The target was a phage tail assembly protein from Endozoicomonadaceae.

Target sequence: MVKGAEKITLAFPIEVDGTETDTLYLRRPKVRDLKLMDSFSGDVEKSIQLLAALCEIPPTSVEDMDTADFERCSKKVEGFMQSAGKTSGTSSRG

Starting nanobody, numbered sequentially along the chain: QVQLQESGGGLVQAGGSLRLSCAASGSVSSNFPRGWYRQAPGKQREFVAISTAGATDYAGSVKGRFTISRDNAKNTVYLQMNSLEPEDTAVYYCNVLKGLRFYWGQGTQVTVSA

A model of the two together, with the target as the first chain:
């Protein structure tokens, strides 16, 4: 399990490598992930590719997601970004 | 929701300098990645610079001439553009990545005359 990964339960399951999946594990984005997005054209394509990278699933599986599930994932990524002042993935007293 | 406002564009002679500003308002953390892009007439929008919480990067064509910086208290990013060339003429856009979504400002015109 990658440190700081967050479990997302999908309201509308998707197919990943032939298997129906209702759970994604979303890791924190790295600078490398953001730089790779420059190789894609269009904001929607970049969003799909970023989420696919963070969940380690095919982009085509992300394309099949319900938009409400996608938005919940986007909110989780926002949380990762906003917690830059805290040590992510490290157990703490707080 | 998210609003980005670029400013600081204008007309400058080759060799000159300009400083662009991009103020963010709405639900935008200063920790979200911010970028500068530009689009010349008839061309595709191209990457110029990016600032994350811990890193910066630049397009090869602007390295050494342009510097991105941040003022977190004002939720603003800057692009200092030195040694401007006519080829730098474009509308400059800033953006922010909030979660998985990209947001763009309206753009500011930079014109570099020979």

All structures and binding effects described here were computed, not measured.

## Variant 1: F32Q

In the binder's CDR1, F32 lay against target E78, M81 and Q82. The F32Q form was predicted to grip the target less tightly than the starting design. Glutamine formed a hydrogen bond to target E78 but gave up the ring's packing, suggesting that broad coverage of this helix was worth more than a polar contact.

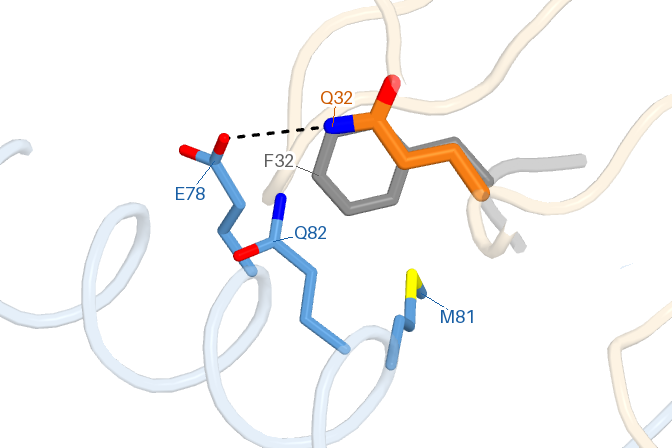
F32Q beside target E78, M81 and Q82, with the old side chain in gray, the new one in orange and target residues in blue. Only one of the repeated predictions is pictured each time, with dashes for its possible hydrogen bonds; the text follows the consensus of the predictions, so the two can differ.

## Variant 2: F32H+D57A

This variant replaced the same ring along with CDR2 residue D57, which formed a salt bridge with target K35. Predicted affinity worsened. Histidine traded packing for a hydrogen bond to target E78, while alanine lost the salt bridge and only grazed target V31. Either loss could have contributed.

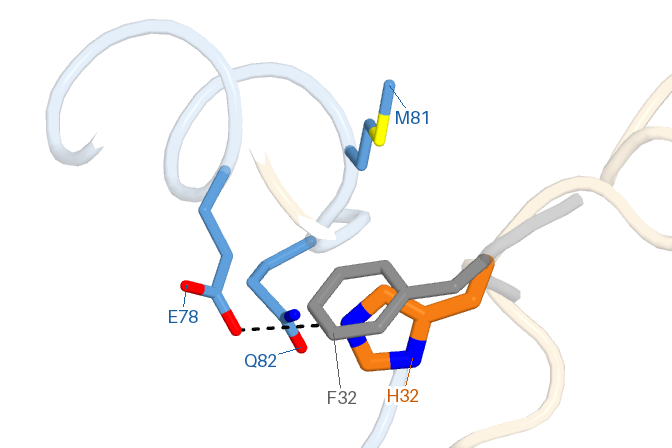
F32H with target E78, M81 and Q82.

## Variant 3: G99S

G99, in the binder's CDR3, made only glancing contact with target L50, S74, V77, E78 and M81. In the G99S variant, modelled recognition of the target was far poorer than in the starting design. No reliable bound structure emerged. Glycine may have allowed a close approach or a backbone turn that even serine could not.

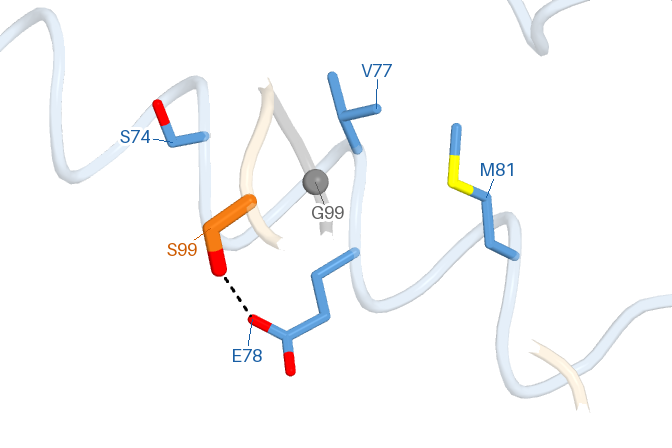
G99S with target S74, V77, E78 and M81.

## Variant 4: S29K+G99H

Histidine replaced the same glycine, and lysine replaced binder S29, which brushed target Q82. The pair seemed to hurt predicted binding severely. The binder could not be placed with confidence, so contacts offered no explanation, although the serine result made position 99 the likelier cause.

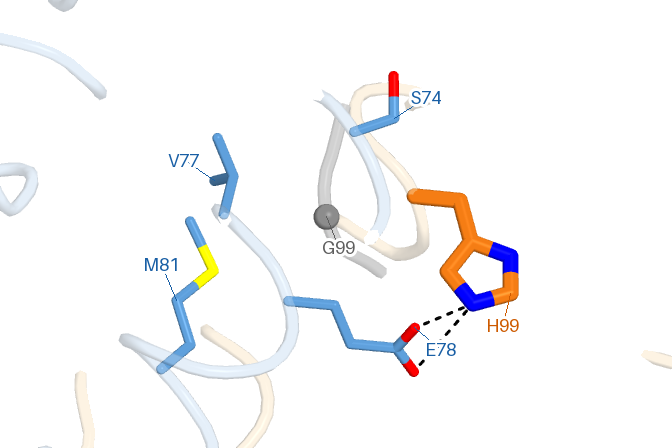
G99H with target S74, V77, E78 and M81.

## Variant 5: G99W

Here the largest side chain went where binder G99 had skimmed the target helix bearing S74 and V77. The G99W form was predicted to hold the target far less tightly. Its bound arrangement was uncertain, but an indole ring probably could not fit between loop and helix.

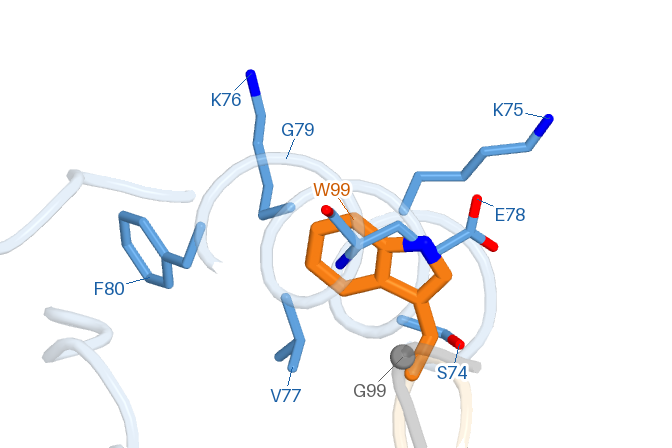
G99W laid onto the earlier design's pose, with target residues S74 through F80.

## Variant 6: F32H

Binder F32, which rested on target E78, M81 and Q82, was now changed to histidine alone. Computed affinity fell, leaving the starting design as the best so far. Histidine touched and hydrogen-bonded to target E78 but no longer covered M81 or Q82. As with glutamine, a more polar residue apparently made a poorer partner for the methionine.

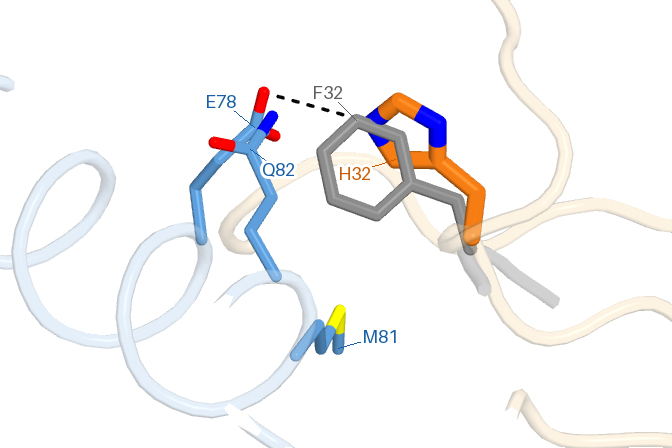
F32H beside target E78, M81 and Q82.

## Variant 7: T52W+R101F

In the binder, T52 of CDR2 scarcely reached target V31 and L34, while R101 of CDR3 formed a salt bridge with target E71. With T52W+R101F, predicted recognition improved over the starting design, and both mutations were carried forward.

Tryptophan spread across target P29, K30, V31 and L34, and phenylalanine settled against target F70 and S74. Burying more nonpolar surface plausibly outweighed the lost salt bridge, since exposed charge pairs compete with water and often contribute little. Neither mutation was tested alone, so the gain belonged to the pair.

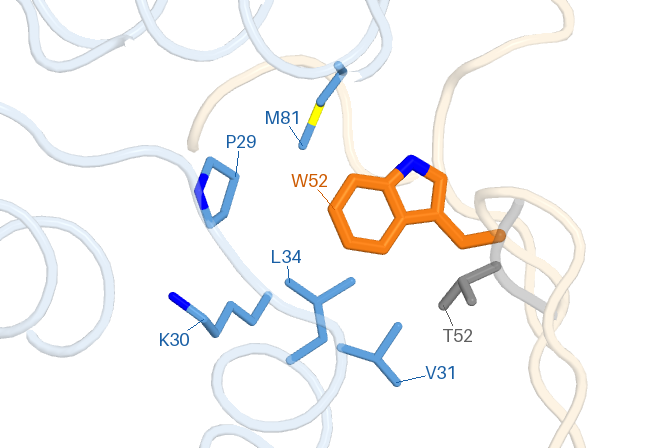
T52W with target P29, K30, V31, L34 and M81.

## Variant 8: F102L

The ring of binder F102 lay against two charged target residues, D43 and K46. The F102L form was predicted to grip more tightly than the best design so far, and the mutation was kept. Leucine retained the contact with target K46 and exchanged D43 for M37. A methionine was probably a more suitable neighbour than a carboxylate for a hydrophobic side chain.

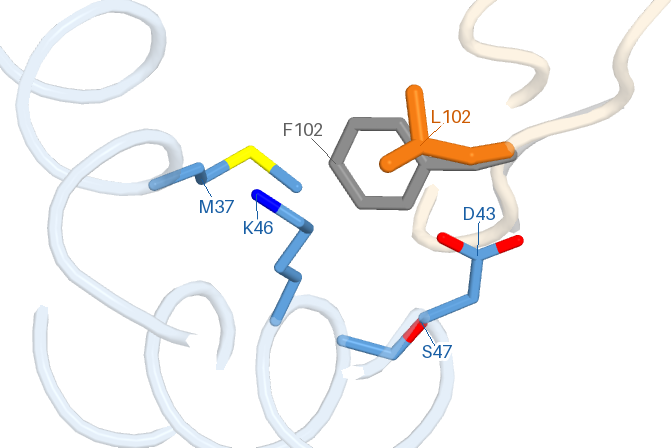
F102L with target M37, D43, K46 and S47.

## Variant 9: F32G+G99A

These mutations removed the binder ring that covered target E78 and M81 and added a methyl group at G99, close to target S74 and V77. Predicted affinity worsened sharply, and no dependable model of the complex was obtained. Lost packing and crowding of the loop were both plausible, but their effects could not be separated.

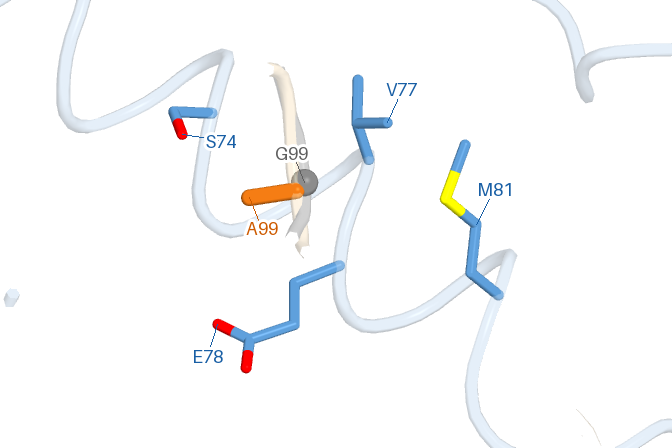
G99A with target S74, V77, E78 and M81.

## Variant 10: L97F

L97 in the binder's CDR3 sat on a hydrophobic patch formed by target L34, M37 and M81. In the L97F variant, modelled recognition about equalled that of the best design so far, which stayed unchanged. Phenylalanine reached target L50 but left M81, and binder L102 lost touch with target M37. The gains and losses appeared to cancel.

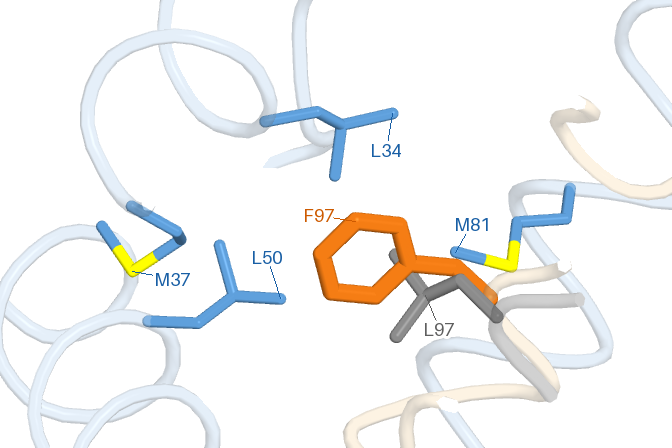
L97F with target L34, M37, L50 and M81.

## Variant 11: L97W

The same leucine, in contact with target L34, M37 and M81, was next changed to tryptophan. L97W seemed to help predicted binding and was carried forward.

The indole kept those partners and added target K46 and L50. Elsewhere, binder S29, I50 and W52 gained contacts with target Q82, V31 and A84, respectively, although binder L102 lost its packing against target M37 and K46. Tryptophan probably succeeded because it spanned target L50 and M81 at once, whereas leucine and phenylalanine each reached only one.

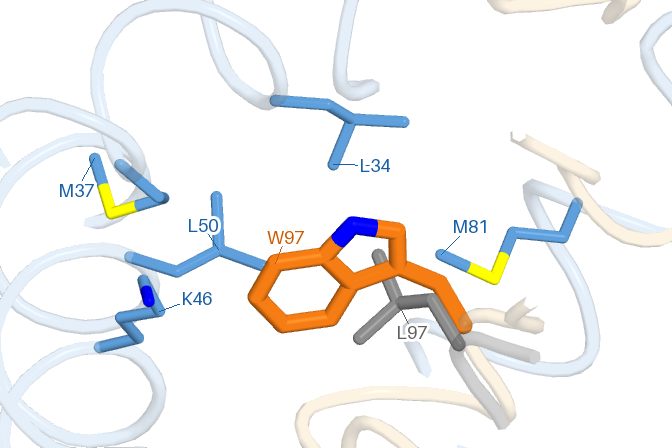
L97W with target L34, M37, K46, L50 and M81.

## Variant 12: P33L

P33 in the binder's CDR1 nestled against target L34 and M81. The P33L form was predicted to bind less tightly and was set aside. Leucine reached target V31 in place of M81, while binder W52 lost target P29 and K30, and binder I50 lost target L34. The longer side chain may have displaced its CDR2 neighbours, or the loop may have needed proline's rigidity.

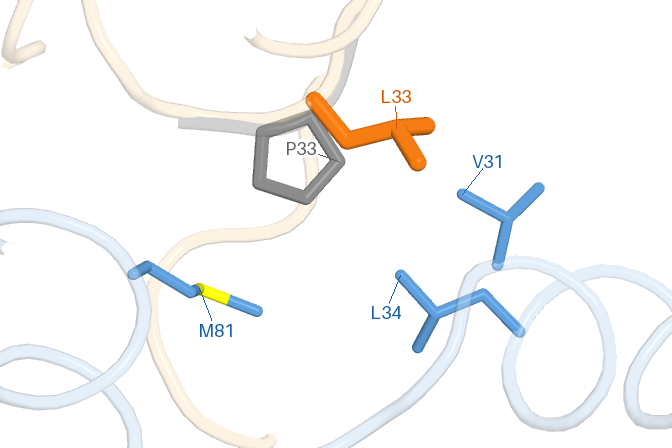
P33L with target V31, L34 and M81.

## Variant 13: L100F+L102R

Binder L100 occupied a pocket lined by target L50, L51, F70, C73, S74 and V77, with backbone hydrogen bonds to target S47 and S74. Binder L102 now only brushed target D43 and K46. With L100F+L102R, computed affinity dropped steeply.

Phenylalanine preserved the pocket contacts. Arginine formed a salt bridge with target D38 but came near the positive charge of target K46, and binder W52 and W97 both lost some packing. Charge repulsion, an overfilled pocket or both could have been responsible.

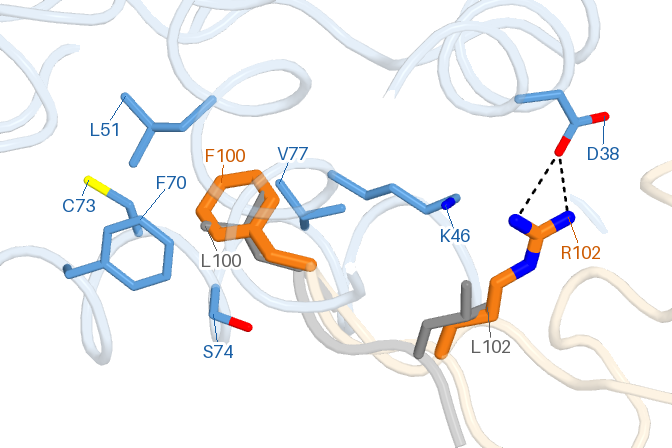
L100F+L102R with target D38, K46, L51, F70, C73, S74 and V77.

## Variant 14: L100R

Arginine replaced the binder leucine enclosed by target L50, L51, F70 and their neighbours. In the L100R variant, predicted recognition was far poorer than in the best design so far. There was no trustworthy bound structure to inspect, but burying a charge in this largely nonpolar pocket would probably have been costly.

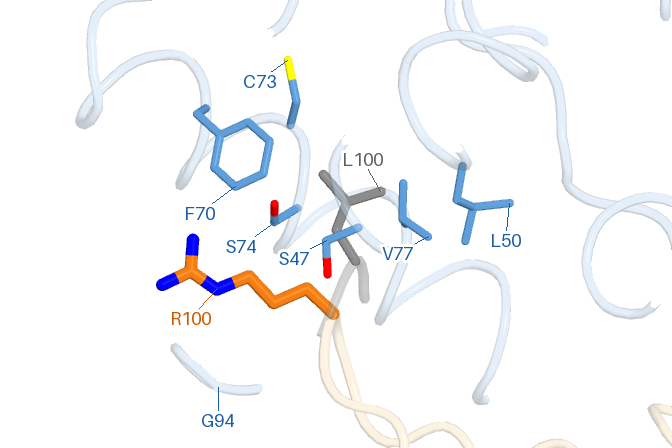
L100R with target S47, L50, F70, C73, S74 and V77.

## Variant 15: A55V

A55 in the binder's CDR2 lay just within reach of target V31. A55V seemed not to matter for predicted binding and was not adopted. Valine made fuller contact with target V31, but binder I50 and W52 already covered that residue, perhaps leaving little to gain.

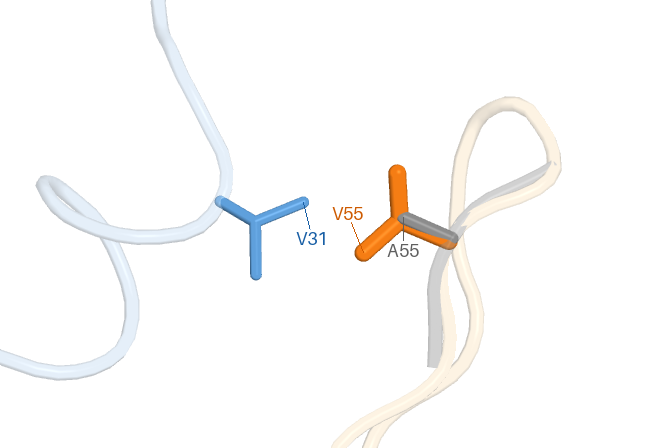
A55V with target V31.

## Variant 16: D57S

Binder D57 leaned against target K35 and paired with its charge. The D57S form was predicted to grip about as tightly as the best design so far, so aspartate stayed. Serine formed a hydrogen bond to the same lysine, suggesting that a neutral polar partner could stand in for the salt bridge.

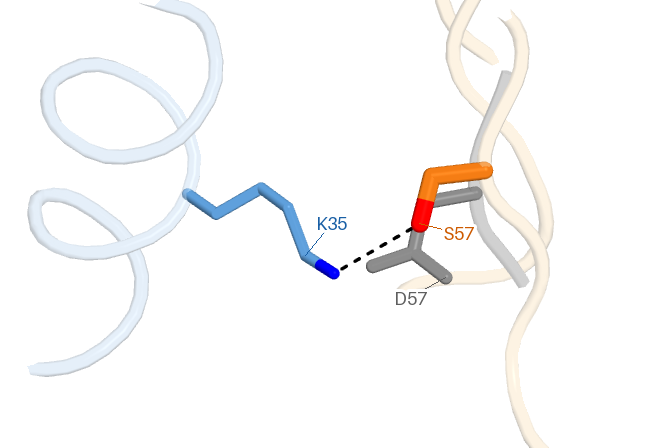
D57S with target K35.

## Variant 17: F32L+G99N

Binder F32 covered target E78, M81 and Q82, and binder G99 skirted the same helix. With F32L+G99N, predicted affinity worsened greatly. Leucine kept only faint contact with target M81 and Q82. Asparagine hydrogen-bonded to target S74 and touched E78, but binder L100 lost target C73 and binder F101 lost target S74. The added side chain may have pushed CDR3 out of position, though removal of the ring could also have contributed.

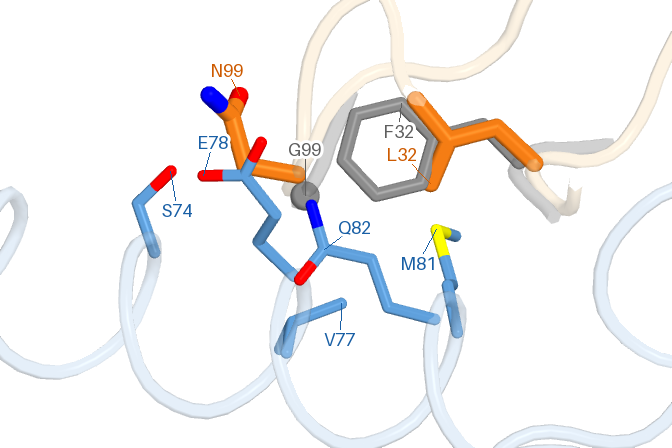
F32L+G99N with target S74, V77, E78, M81 and Q82.

## Variant 18: L102D

Binder L102, lightly touching target D43 and K46, was changed to aspartate. L102D seemed to hurt predicted binding and was dropped. The carboxylate formed a salt bridge with target K46 but sat close to the negative D43, and binder L100 lost its backbone hydrogen bond to target S47. As with arginine, attraction to one target charge apparently came at the price of repulsion from another.

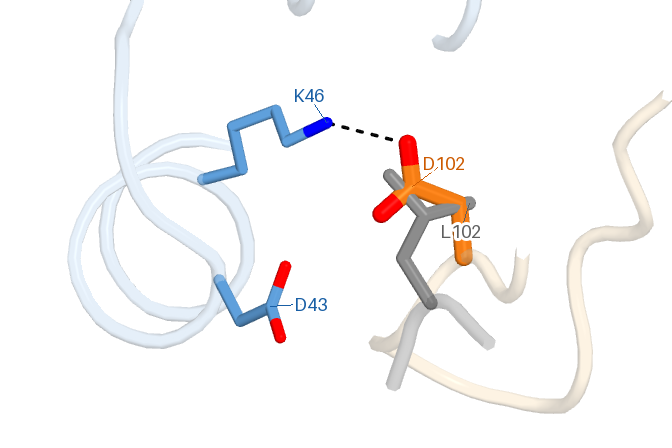
L102D with target D43 and K46.

## The final design and what the target favored

The best design overall carried T52W+L97W+R101F+F102L. It was predicted to bind far better than the starting nanobody, and its interface was modelled with confidence.

Final sequence: QVQLQESGGGLVQAGGSLRLSCAASGSVSSNFPRGWYRQAPGKQREFVAISWAGATDYAGSVKGRFTISRDNAKNTVYLQMNSLEPEDTAVYYCNVWKGLFLYWGQGTQVTVSA

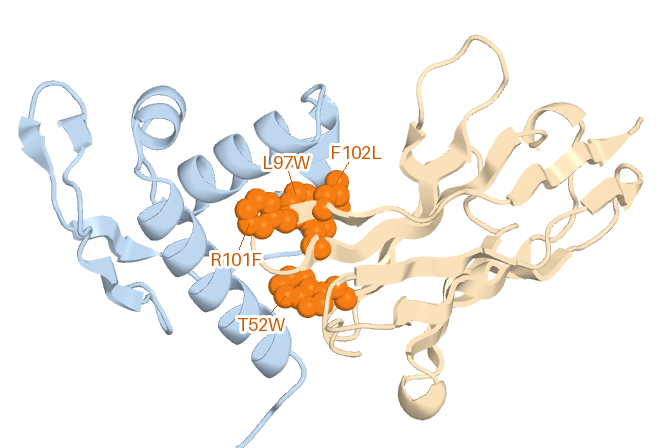
The final complex, with the target in pale blue, the binder in pale orange and side chains that differ from the start as orange spheres.

The predictions favored broad hydrophobic coverage of the target's helices, chiefly by CDR3. Binder L100 filled the pocket around target L50, L51 and F70, and tryptophan at binder position 97 spanned target L34, M37, L50 and M81. Aromatic residues at binder positions 52 and 101 were favored as a pair, and leucine was the best residue tried at 102. In CDR1, the predictions favored keeping F32 and P33 against target M81. Binder positions 55 and 57 tolerated valine and serine without benefit.

The changes to avoid in the binder were polar replacements for F32, a charge at 100 or 102, and any side chain at 99, since every variant lacking that glycine was predicted to bind far worse. New hydrogen bonds and salt bridges did not make up for disturbed packing.